Substitution review: a nanobody against the RiboL-PSP-HEPN domain-containing protein from Actinomycetes

The target is the RiboL-PSP-HEPN domain-containing protein from Actinomycetes, and the binder is a nanobody; residues are numbered sequentially along each chain as shown.

Target sequence: MSTKLAAYEDFVNSTAELNLLLAVRPQSPLVPRADEAIQLENAVHRACLVLLVAHFEGFAKGALSEYVDEVCAVRPPARKVPPAFLELFTRDRIQEIASLPPGVDRVHRTRRLFTAFSALWDQERTIDPQVISSKILARQMTSLKPDVLRESFALIGIDDIIDSATLHLQDSGLSVRVDIKLEEIVNKRNLIAHGDYSVKPTSTDLEDYVKFFMAVGNAFSLCVVRAIEEACTLRPPV

Starting nanobody sequence: DVQLQESGGGLVQAGGSLRLSCAASGSIFSNASVGWWRQAPGKEREFVARIGVRGAILLADSVKGRFTISIDSAENTLALQMNRLKPEDTAVYYCFAYNGGHYWGQGTQVTVSS

Predicted structure:
């Protein structure tokens, strides 16, 4: 009976694909030389690392999108969401208008800004789903670097998602600095993506990384569920 | 408009169990954030549990490990399974559903005797 995001369940399910890939064994006569068998194993392990990091990135963006989907469904008063969340969508619209050439289309969109988006800043008005977007929010998360994650999740009211995850892992008996280990794994993925074949994660490394990302993902999930509760749990009237 | 109706309340001894149900007059539970509030005598309303629109589950700390929230899609009902009940769980329990509109039921009394 744990508190979980749907995005986290999807991430956990995605790790089953890695188990299938790790079960691939070279068979004679298809891989007749020992050096080719080693090369295949290393290639599979590099692919697993890249896939694992990609799945976690999809989870983190999915968690942000799940927050927006809940806000859109519930339509809470604007005072229930962080000001930075509201500012993001207003800023995005201003930037879009500023990129248009002068003319009728720019004038028309400017009018809509003041008629549709200004209500977003009335703290008692309910959120209009037409002026917020899970895609715009998820796009702010440009990488899995710790500072990018901190900034992205701050938009939904989470002060320091990396510190929260580190504390959660400590409470679970895993004494790991999330910022340090996350950067290490992501840097290895980036090296592989740029063709650095010297990166050779072992099956033991990959098991450790799966455990790490599942624990961090659970911590992130708990934080986001709390953020959703803060925004979307509305007291019944008398 | 949507109408919500709770059932399953009653008197139970401490350590016992109850299952509350909430029926809706429409198919609201498939696209709504749904859950339970409670109000004990002389106290403010307290959040109990929620299922988000994408299935995220939140339980209040006071009920974690004892209460389970679920949706029965076939019967279009929201359920709250309450186990290991304590006297402090005595309250009127209200279901809610938020799908752009904000709906609450009339409540059902749960009384836990020592």
């Amino acid at each position: 009976m744990s508190t979980k995001l749907a995005a986290y369940e999807d991430f956990v399910n995605s790790t089953a694909e890695l188990n299938l890939l790790l079960a691939v064994r070279p068979q004679s006569p298809l891989v007749p030389r020992a050096d080719e068998a080693i090369q295949l194993e290393n290639a599979v392990h590099r692919a697993c690392l890249v896939l694992l990091v990609a799945h976690f990135e999809g989870f983190a963006k999915g968690a942000l999108s799940e927050y927006v989907d809940e806000v859109c469904a519930v339509r809470p008063p604007a005072r229930k969401v962080p000001p930075a969340f509201l500012e993001l969508f207003t800023r995005d619209r201003i930037q879009e208008i500023a990129s248009l050439p002068p003319g009728v289309d720019r004038v028309h969109r400017t009018r809509r800004l003041f008629t549709a988006f200004s209500a977003l800043w009335d703290q008692e008005r309910t959120i209009d789903p037409q002026v917020i977007s899970s895609k715009i929010l998820a796009r702010q998360m440009t990488s899995l670097k710790p500072d990018v994650l901190r900034e992205s999740f701050a938009l939904i009211g989470i002060d320091d998602i990396i510190d929260s995850a580190t504390l959660h892992l400590q409470d679970s008996g895993l004494s790991v600095r999330v910022d340090i280990k996350l950067e290490e794994i992501v840097n290895k993925r980036n090296l592989i993506a740029h063709g650095d074949y010297s990166v050779k994660p072992t099956s033991t490394d990959l098991e450790d990384y799966v455990k790490f990302f599942m624990a961090v993902g659970n911590a992130f999930s708990l934080c986001v569920v709390r953020a959703i509760e803060e925004a979307c749990t509305l007291r019944p009237p008398v | 408009d949507v109408q919500l109706q709770e059932s399953g309340g009653g008197l139970v001894q401490a350590g016992g169990s109850l299952r509350l149900s909430c029926a809706a007059s429409g198919s609201i539970f498939s696209n709504a954030s749904v859950g339970w509030w409670r109000q004990a005598p002389g106290k403010e309303r307290e959040f109990v549990a929620r299922i988000g629109v994408r299935g995220a589950i939140l339980l209040a700390d006071s009920v974690k490990g004892r209460f389970t929230i679920s949706i029965d899609s076939a019967e279009n009902t929201l359920a709250l399974q309450m186990n290991r009940l304590k006297p402090e769980d005595t309250a009127v329990y209200y279901c809610f559903a938020y799908n752009g509109g904000h709906y609450w039921g009339q409540g059902t009394q749960v009384t836990v005797s020592s």

The structures here are computed models, and every statement about stronger or weaker binding is a prediction drawn from them, not a measurement.

The first step made a single substitution in CDR3, Gly100Tyr, and was expected to leave affinity about the same. In the starting design, the backbone of the binder's Gly100 shared a hydrogen bond with the backbone of the target's Ala73. Tyr100 lost that bond and lay against the target's Arg75 instead. The new aromatic packing may have offset the lost hydrogen bond. The substitution was not carried forward, so the starting design remained the current lead.

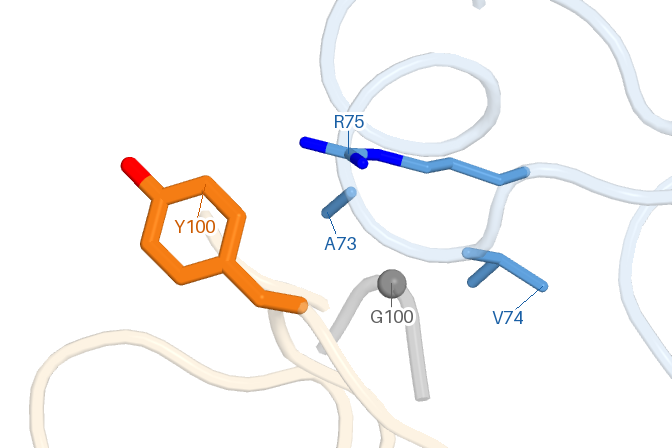
Gly100Tyr in CDR3 near target residues Ala73, Val74 and Arg75, with the old side chain in gray, the new one in orange and the target in blue. Here and below, any dashes link polar atoms that lie close in one sampled model; the text goes by what most predictions agree on, which may be fewer bonds.

The next step changed CDR1 with Asn31Gly, a substitution expected to enhance affinity. Asn31 had no lasting contact with the target, and Gly31 came only marginally close to the target's Ala73. The contacts therefore do not explain the gain. One possibility is that this edge of the interface is better off without a polar side chain that has no partner. The design with Gly31 became the current lead.

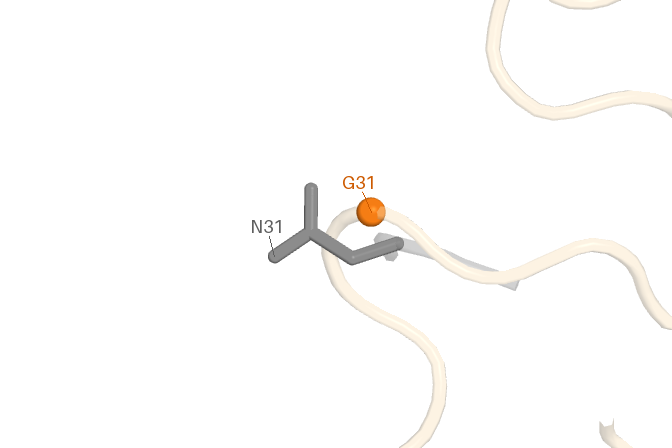
Asn31Gly in CDR1, where no target residue lies close enough to be drawn.

Three CDR2 substitutions followed together: Gly52Arg, Arg54His and Ala56Tyr. The combination was expected to reduce affinity greatly. In the current lead, the binder's Arg54 formed a salt bridge with the target's Asp69 and packed against Ser65 and Glu66, Ala56 rested on Leu5, and Gly52 made only slight contact with Glu70. None of the three replacements could be placed with confidence. Histidine is a weaker positive partner for Asp69 than arginine, which may have contributed, but the step cannot divide the loss among its parts. The current lead was kept.

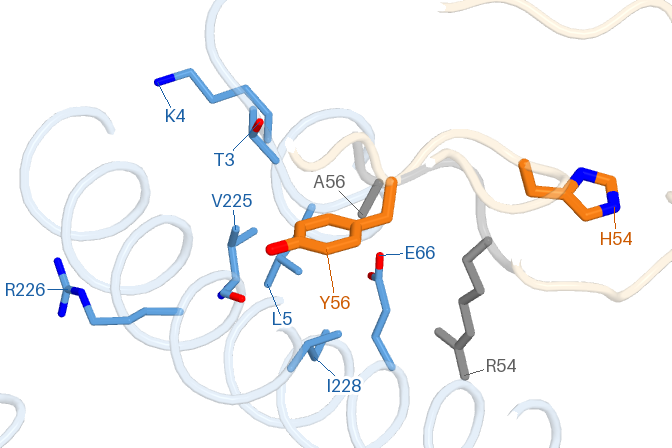
Arg54His and Ala56Tyr laid onto the earlier design's pose, near target residues Leu5, Glu66 and Val225.

Another triple step combined Arg50Glu and Ala56Trp in CDR2 with His102Ile in CDR3, and it too was expected to reduce affinity greatly. The binder's Arg50 had been a busy residue, with a salt bridge to the target's Glu70, a hydrogen bond to the backbone of Cys232 and another to Thr233. Ala56 packed on Leu5, while His102 bonded to the backbone of Val74 and packed on Leu234. The model gave no trustworthy position for any replacement. Glu50 would set a negative charge near the negative Glu70, a plausible source of trouble, though the other changes may share the blame. The current lead stayed in place.

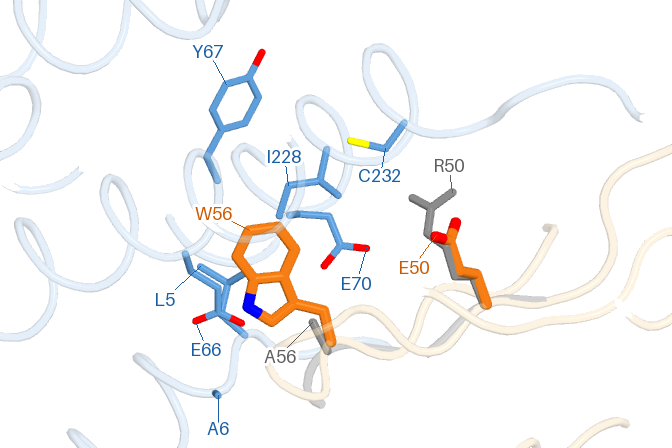
Arg50Glu and Ala56Trp laid onto the earlier design's pose, near target residues Leu5, Glu70 and Cys232.

Arg54Tyr then tested position 54 alone and was expected to reduce affinity greatly. Arg54 had paired with the target's Asp69 and packed on Ser65 and Glu66; the model could not settle on a placement for Tyr54. The likely reason is charge: tyrosine is neutral and cannot replace the salt bridge to Asp69. The substitution was dropped.

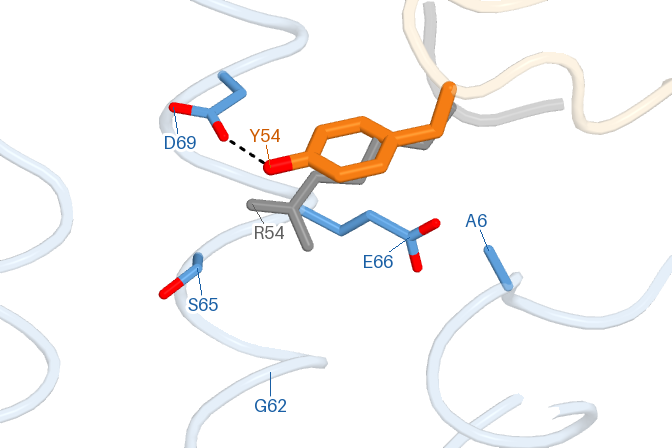
Arg54Tyr in CDR2 near target residues Ser65, Glu66 and Asp69.

The following step joined Gly31Arg in CDR1 to Arg50Leu and Arg54Lys in CDR2. Together they were expected to reduce affinity greatly. The whole nanobody shifted on the target. Leu50 gave up the salt bridge to Glu70 and the bonds to Cys232 and Thr233, packing instead on the target's Leu222 and Val225. Lys54 had no steady contact in this shifted pose, and Arg31 only grazed Lys4. Losing the charge pairing with Glu70 probably hurt, but the shift and the other substitutions prevent a firm assignment. The current lead was unchanged.

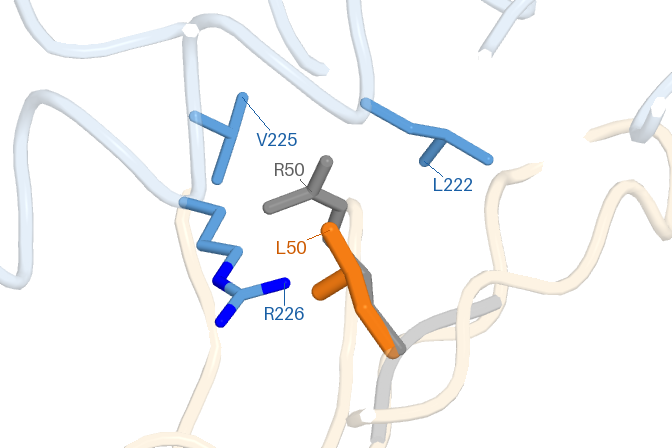
Arg50Leu in CDR2, with the old binder laid onto the new pose, near target residues Leu222, Val225 and Arg226.

Gly52Leu, a lone CDR2 substitution, was expected to enhance affinity greatly. Gly52 had only brushed the target's Glu70, whereas Leu52 packed on both Glu70 and Ile228. There was a price elsewhere, since Arg50 lost its hydrogen bond to Thr233 and Val53 its packing on Asp69. The added hydrophobic side chain, with Ile228 as a natural partner, probably outweighed those losses. The design with Leu52 became the current lead.

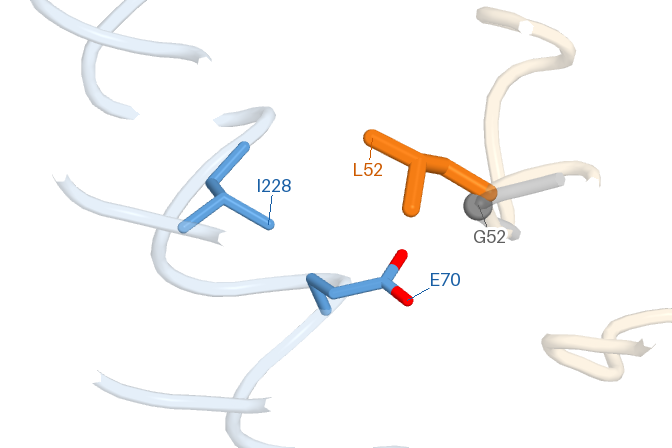
Gly52Leu in CDR2 near target residues Glu70 and Ile228.

At the far end of CDR2, Leu59Lys was expected to make no real difference to affinity. Leu59 touched the target's Met1 only lightly, and Lys59 made an equally slight contact with Thr3. With so little contact on either side of the exchange, the side chain here probably contributed little. Leu59 was retained in the current lead.

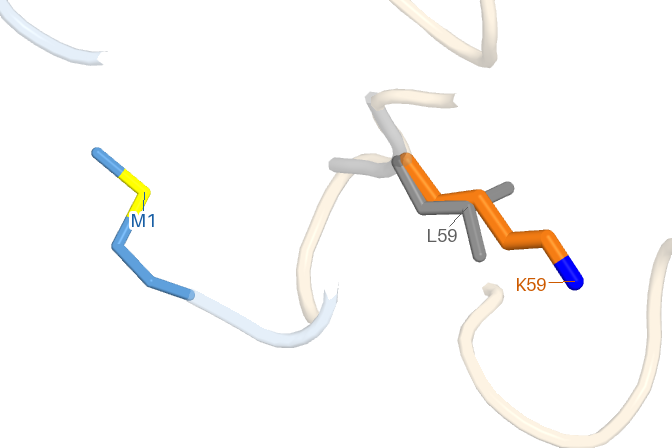
Leu59Lys in CDR2 near target residue Met1.

Gly31Met, Leu52His and His102Trp were then introduced together, one in each CDR, and were expected to reduce affinity greatly. The current lead had Leu52 packed on Glu70 and Ile228, and His102 bonded to the backbone of Val74 while packing on Leu234. None of the new side chains had a reliable modelled position. Replacing hydrophobic Leu52 with the more polar histidine may have cost contact with Ile228, but the result belongs to the set. The current lead stood.

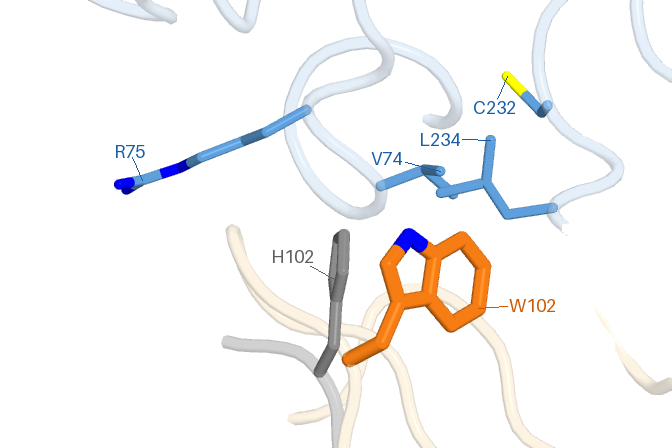
His102Trp laid onto the earlier design's pose, near target residues Val74, Cys232 and Leu234.

The next combination was Val34Ser in CDR1, Arg54Lys in CDR2 and Tyr98Ala in CDR3, and it was expected to enhance affinity. Neither Val34 nor Ser34 had a steady contact with the target. Lys54 preserved both the salt bridge to Asp69 and the packing on Glu66, as befits another positive side chain. Ala98 kept its packing on Val74 but lost Tyr98's packing on Leu234 and hydrogen bond to that residue's backbone. The binder's framework Trp37 took up both roles at Leu234, and Arg45 gained a bond to the backbone of Pro236. Removing the bulky tyrosine may have made room for this, although no single substitution can be credited. All three were carried into the current lead.

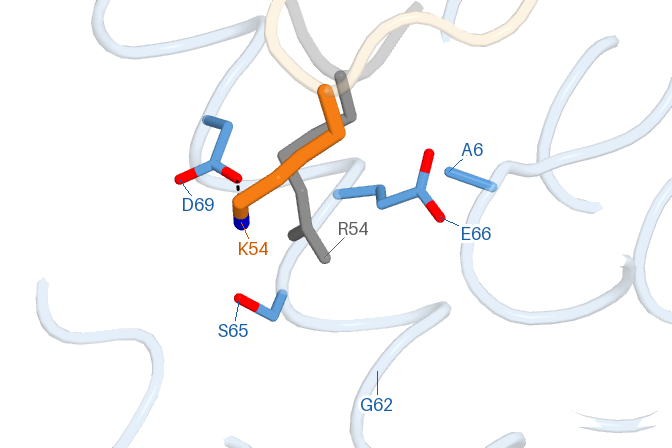
Arg54Lys in CDR2 near target residues Ser65, Glu66 and Asp69.

Gly31Asn, Leu52Ile and Leu58Thr came as a group and were expected to reduce affinity. Asn31 found no steady partner. Ile52 still packed on Glu70 and also reached Ile228, while Thr58 exchanged packing on the target's Thr3 and Val225 for contact with Glu229. Arg50 regained Thr233, but Trp37 lost its bond to the Leu234 backbone and His102 its packing on Leu234. Thr58, smaller and more polar than leucine, may have been a poorer match for Val225; the separate effects remain unknown. The current lead was not altered.

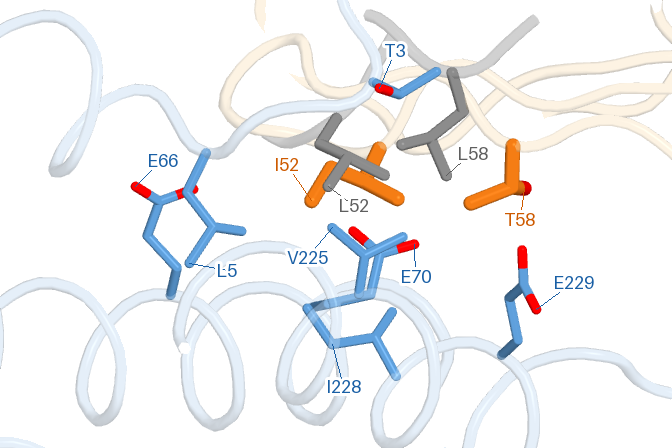
Leu52Ile and Leu58Thr in CDR2 near target residues Thr3, Val225, Ile228 and Glu229.

His102Leu, tried by itself in CDR3, was expected to reduce affinity. Leu102 kept the packing on the target's Leu234 but lost the side-chain hydrogen bond to the backbone of Val74. Leucine cannot form such a bond, which is the probable reason for the drop. In the framework, Arg45 gained packing on Val238 and Trp37 lost it on Arg235. His102 stayed in the current lead.

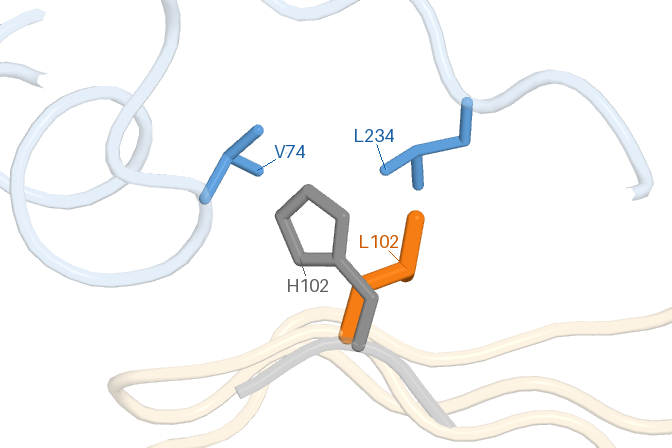
His102Leu in CDR3 near target residues Val74 and Leu234.

Leu52Gly returned position 52 to the starting residue within the improved design and was expected to reduce affinity greatly. Leu52's packing on Glu70 shrank to a marginal touch, and Val53 lost its packing on Asp69, while Trp37 gained contact with Thr233. Glycine has no side chain with which to cover this surface, a sensible explanation for the loss. Leu52 was kept.

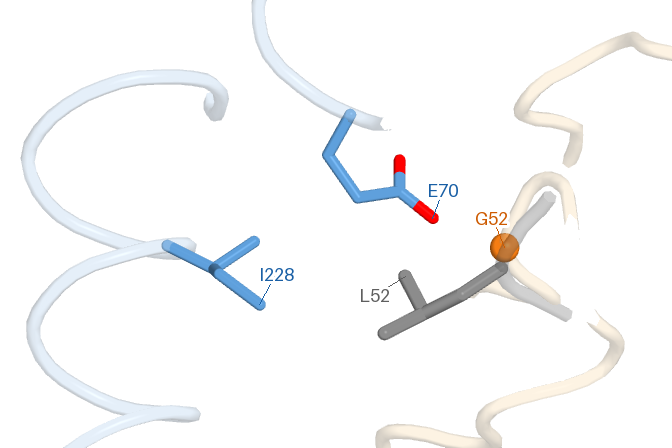
Leu52Gly in CDR2 near target residues Glu70 and Ile228.

Leu52Arg and Ile57Ser in CDR2 were combined with His102Ser in CDR3, a set expected to reduce affinity greatly. Before the change, Leu52 packed on Glu70, Ile57 lightly touched Ser2 and Thr3, and His102 held the Val74 backbone and packed on Leu234. The replacements had no dependable modelled positions. Exchanging hydrophobic residues for polar or charged ones at 52 and 57 may have weakened the fit, but the contributions cannot be separated. The current lead was retained.

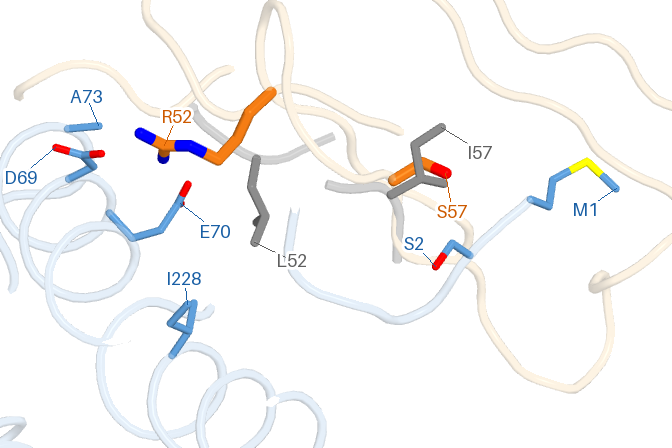
Leu52Arg and Ile57Ser laid onto the earlier design's pose, near target residues Ser2, Glu70 and Ile228.

Val53Phe and Leu59Asp in CDR2 were paired with Gly100Glu in CDR3, and together they were expected to reduce affinity greatly. Phe53 kept the backbone hydrogen bond to Glu70 and the packing on Asp69, and added Ala73. Asp59 replaced packing on Met1 with a backbone-to-backbone bond to Ser2. Glu100 lost the backbone bond to Ala73 and packed on Arg75, and Lys54 gained packing on Asp69. These contacts do not account for so large a drop, particularly as Gly100Tyr had lost the same Ala73 bond without an expected penalty. None of the three was adopted.

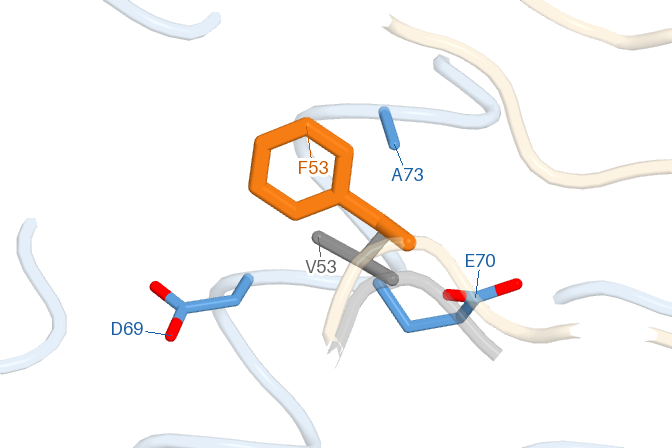
Val53Phe in CDR2 near target residues Asp69, Glu70 and Ala73.

The overall best was therefore the design carrying Gly31, Ser34, Leu52, Lys54 and Ala98, which is expected to bind with far greater affinity than the starting nanobody.

Final nanobody sequence: DVQLQESGGGLVQAGGSLRLSCAASGSIFSGASSGWWRQAPGKEREFVARILVKGAILLADSVKGRFTISIDSAENTLALQMNRLKPEDTAVYYCFAANGGHYWGQGTQVTVSS

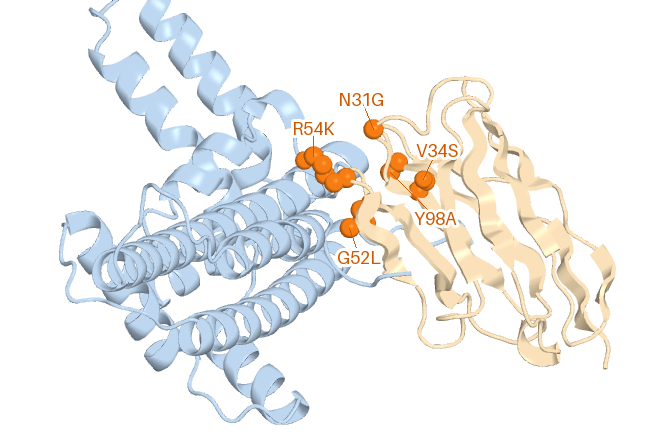
The whole final complex, with the target in pale blue, the nanobody in pale orange and the side chains that differ from the start as orange spheres.

The predictions favor a binder that answers this target's acidic helix with positive charge and covers its neighboring hydrophobic surface. Position 54 needs a positive side chain for Asp69: lysine kept that pairing in the final design, while tyrosine alone was costly. Arginine at 50 is worth keeping for Glu70 and the Cys232 backbone; glutamate and leucine appeared only in losing combinations, so the evidence there is less direct. Position 52 has the clearest lesson, favoring leucine over glycine in both directions. Arginine and histidine there fell within poor combinations, and isoleucine remains unresolved.

In CDR3, His102 suits a spot that calls for both a hydrogen bond to the Val74 backbone and packing on Leu234; leucine supplied only the packing and was expected to bind less well. A small alanine at 98 is compatible with Trp37 covering Leu234, though its own benefit was never isolated. Glycine at 31 was favored over asparagine in the starting design, for reasons the contacts do not show. Position 59 tolerated lysine, and position 100 tolerated tyrosine, so these seem more forgiving, although aspartate and glutamate there were tested only in a losing set. Large aromatics at 56, which sits against Leu5, also failed only in company and deserve caution rather than a firm ban. Above all, the predictions advise against giving up the positive charge at 54, the leucine at 52 or the histidine at 102.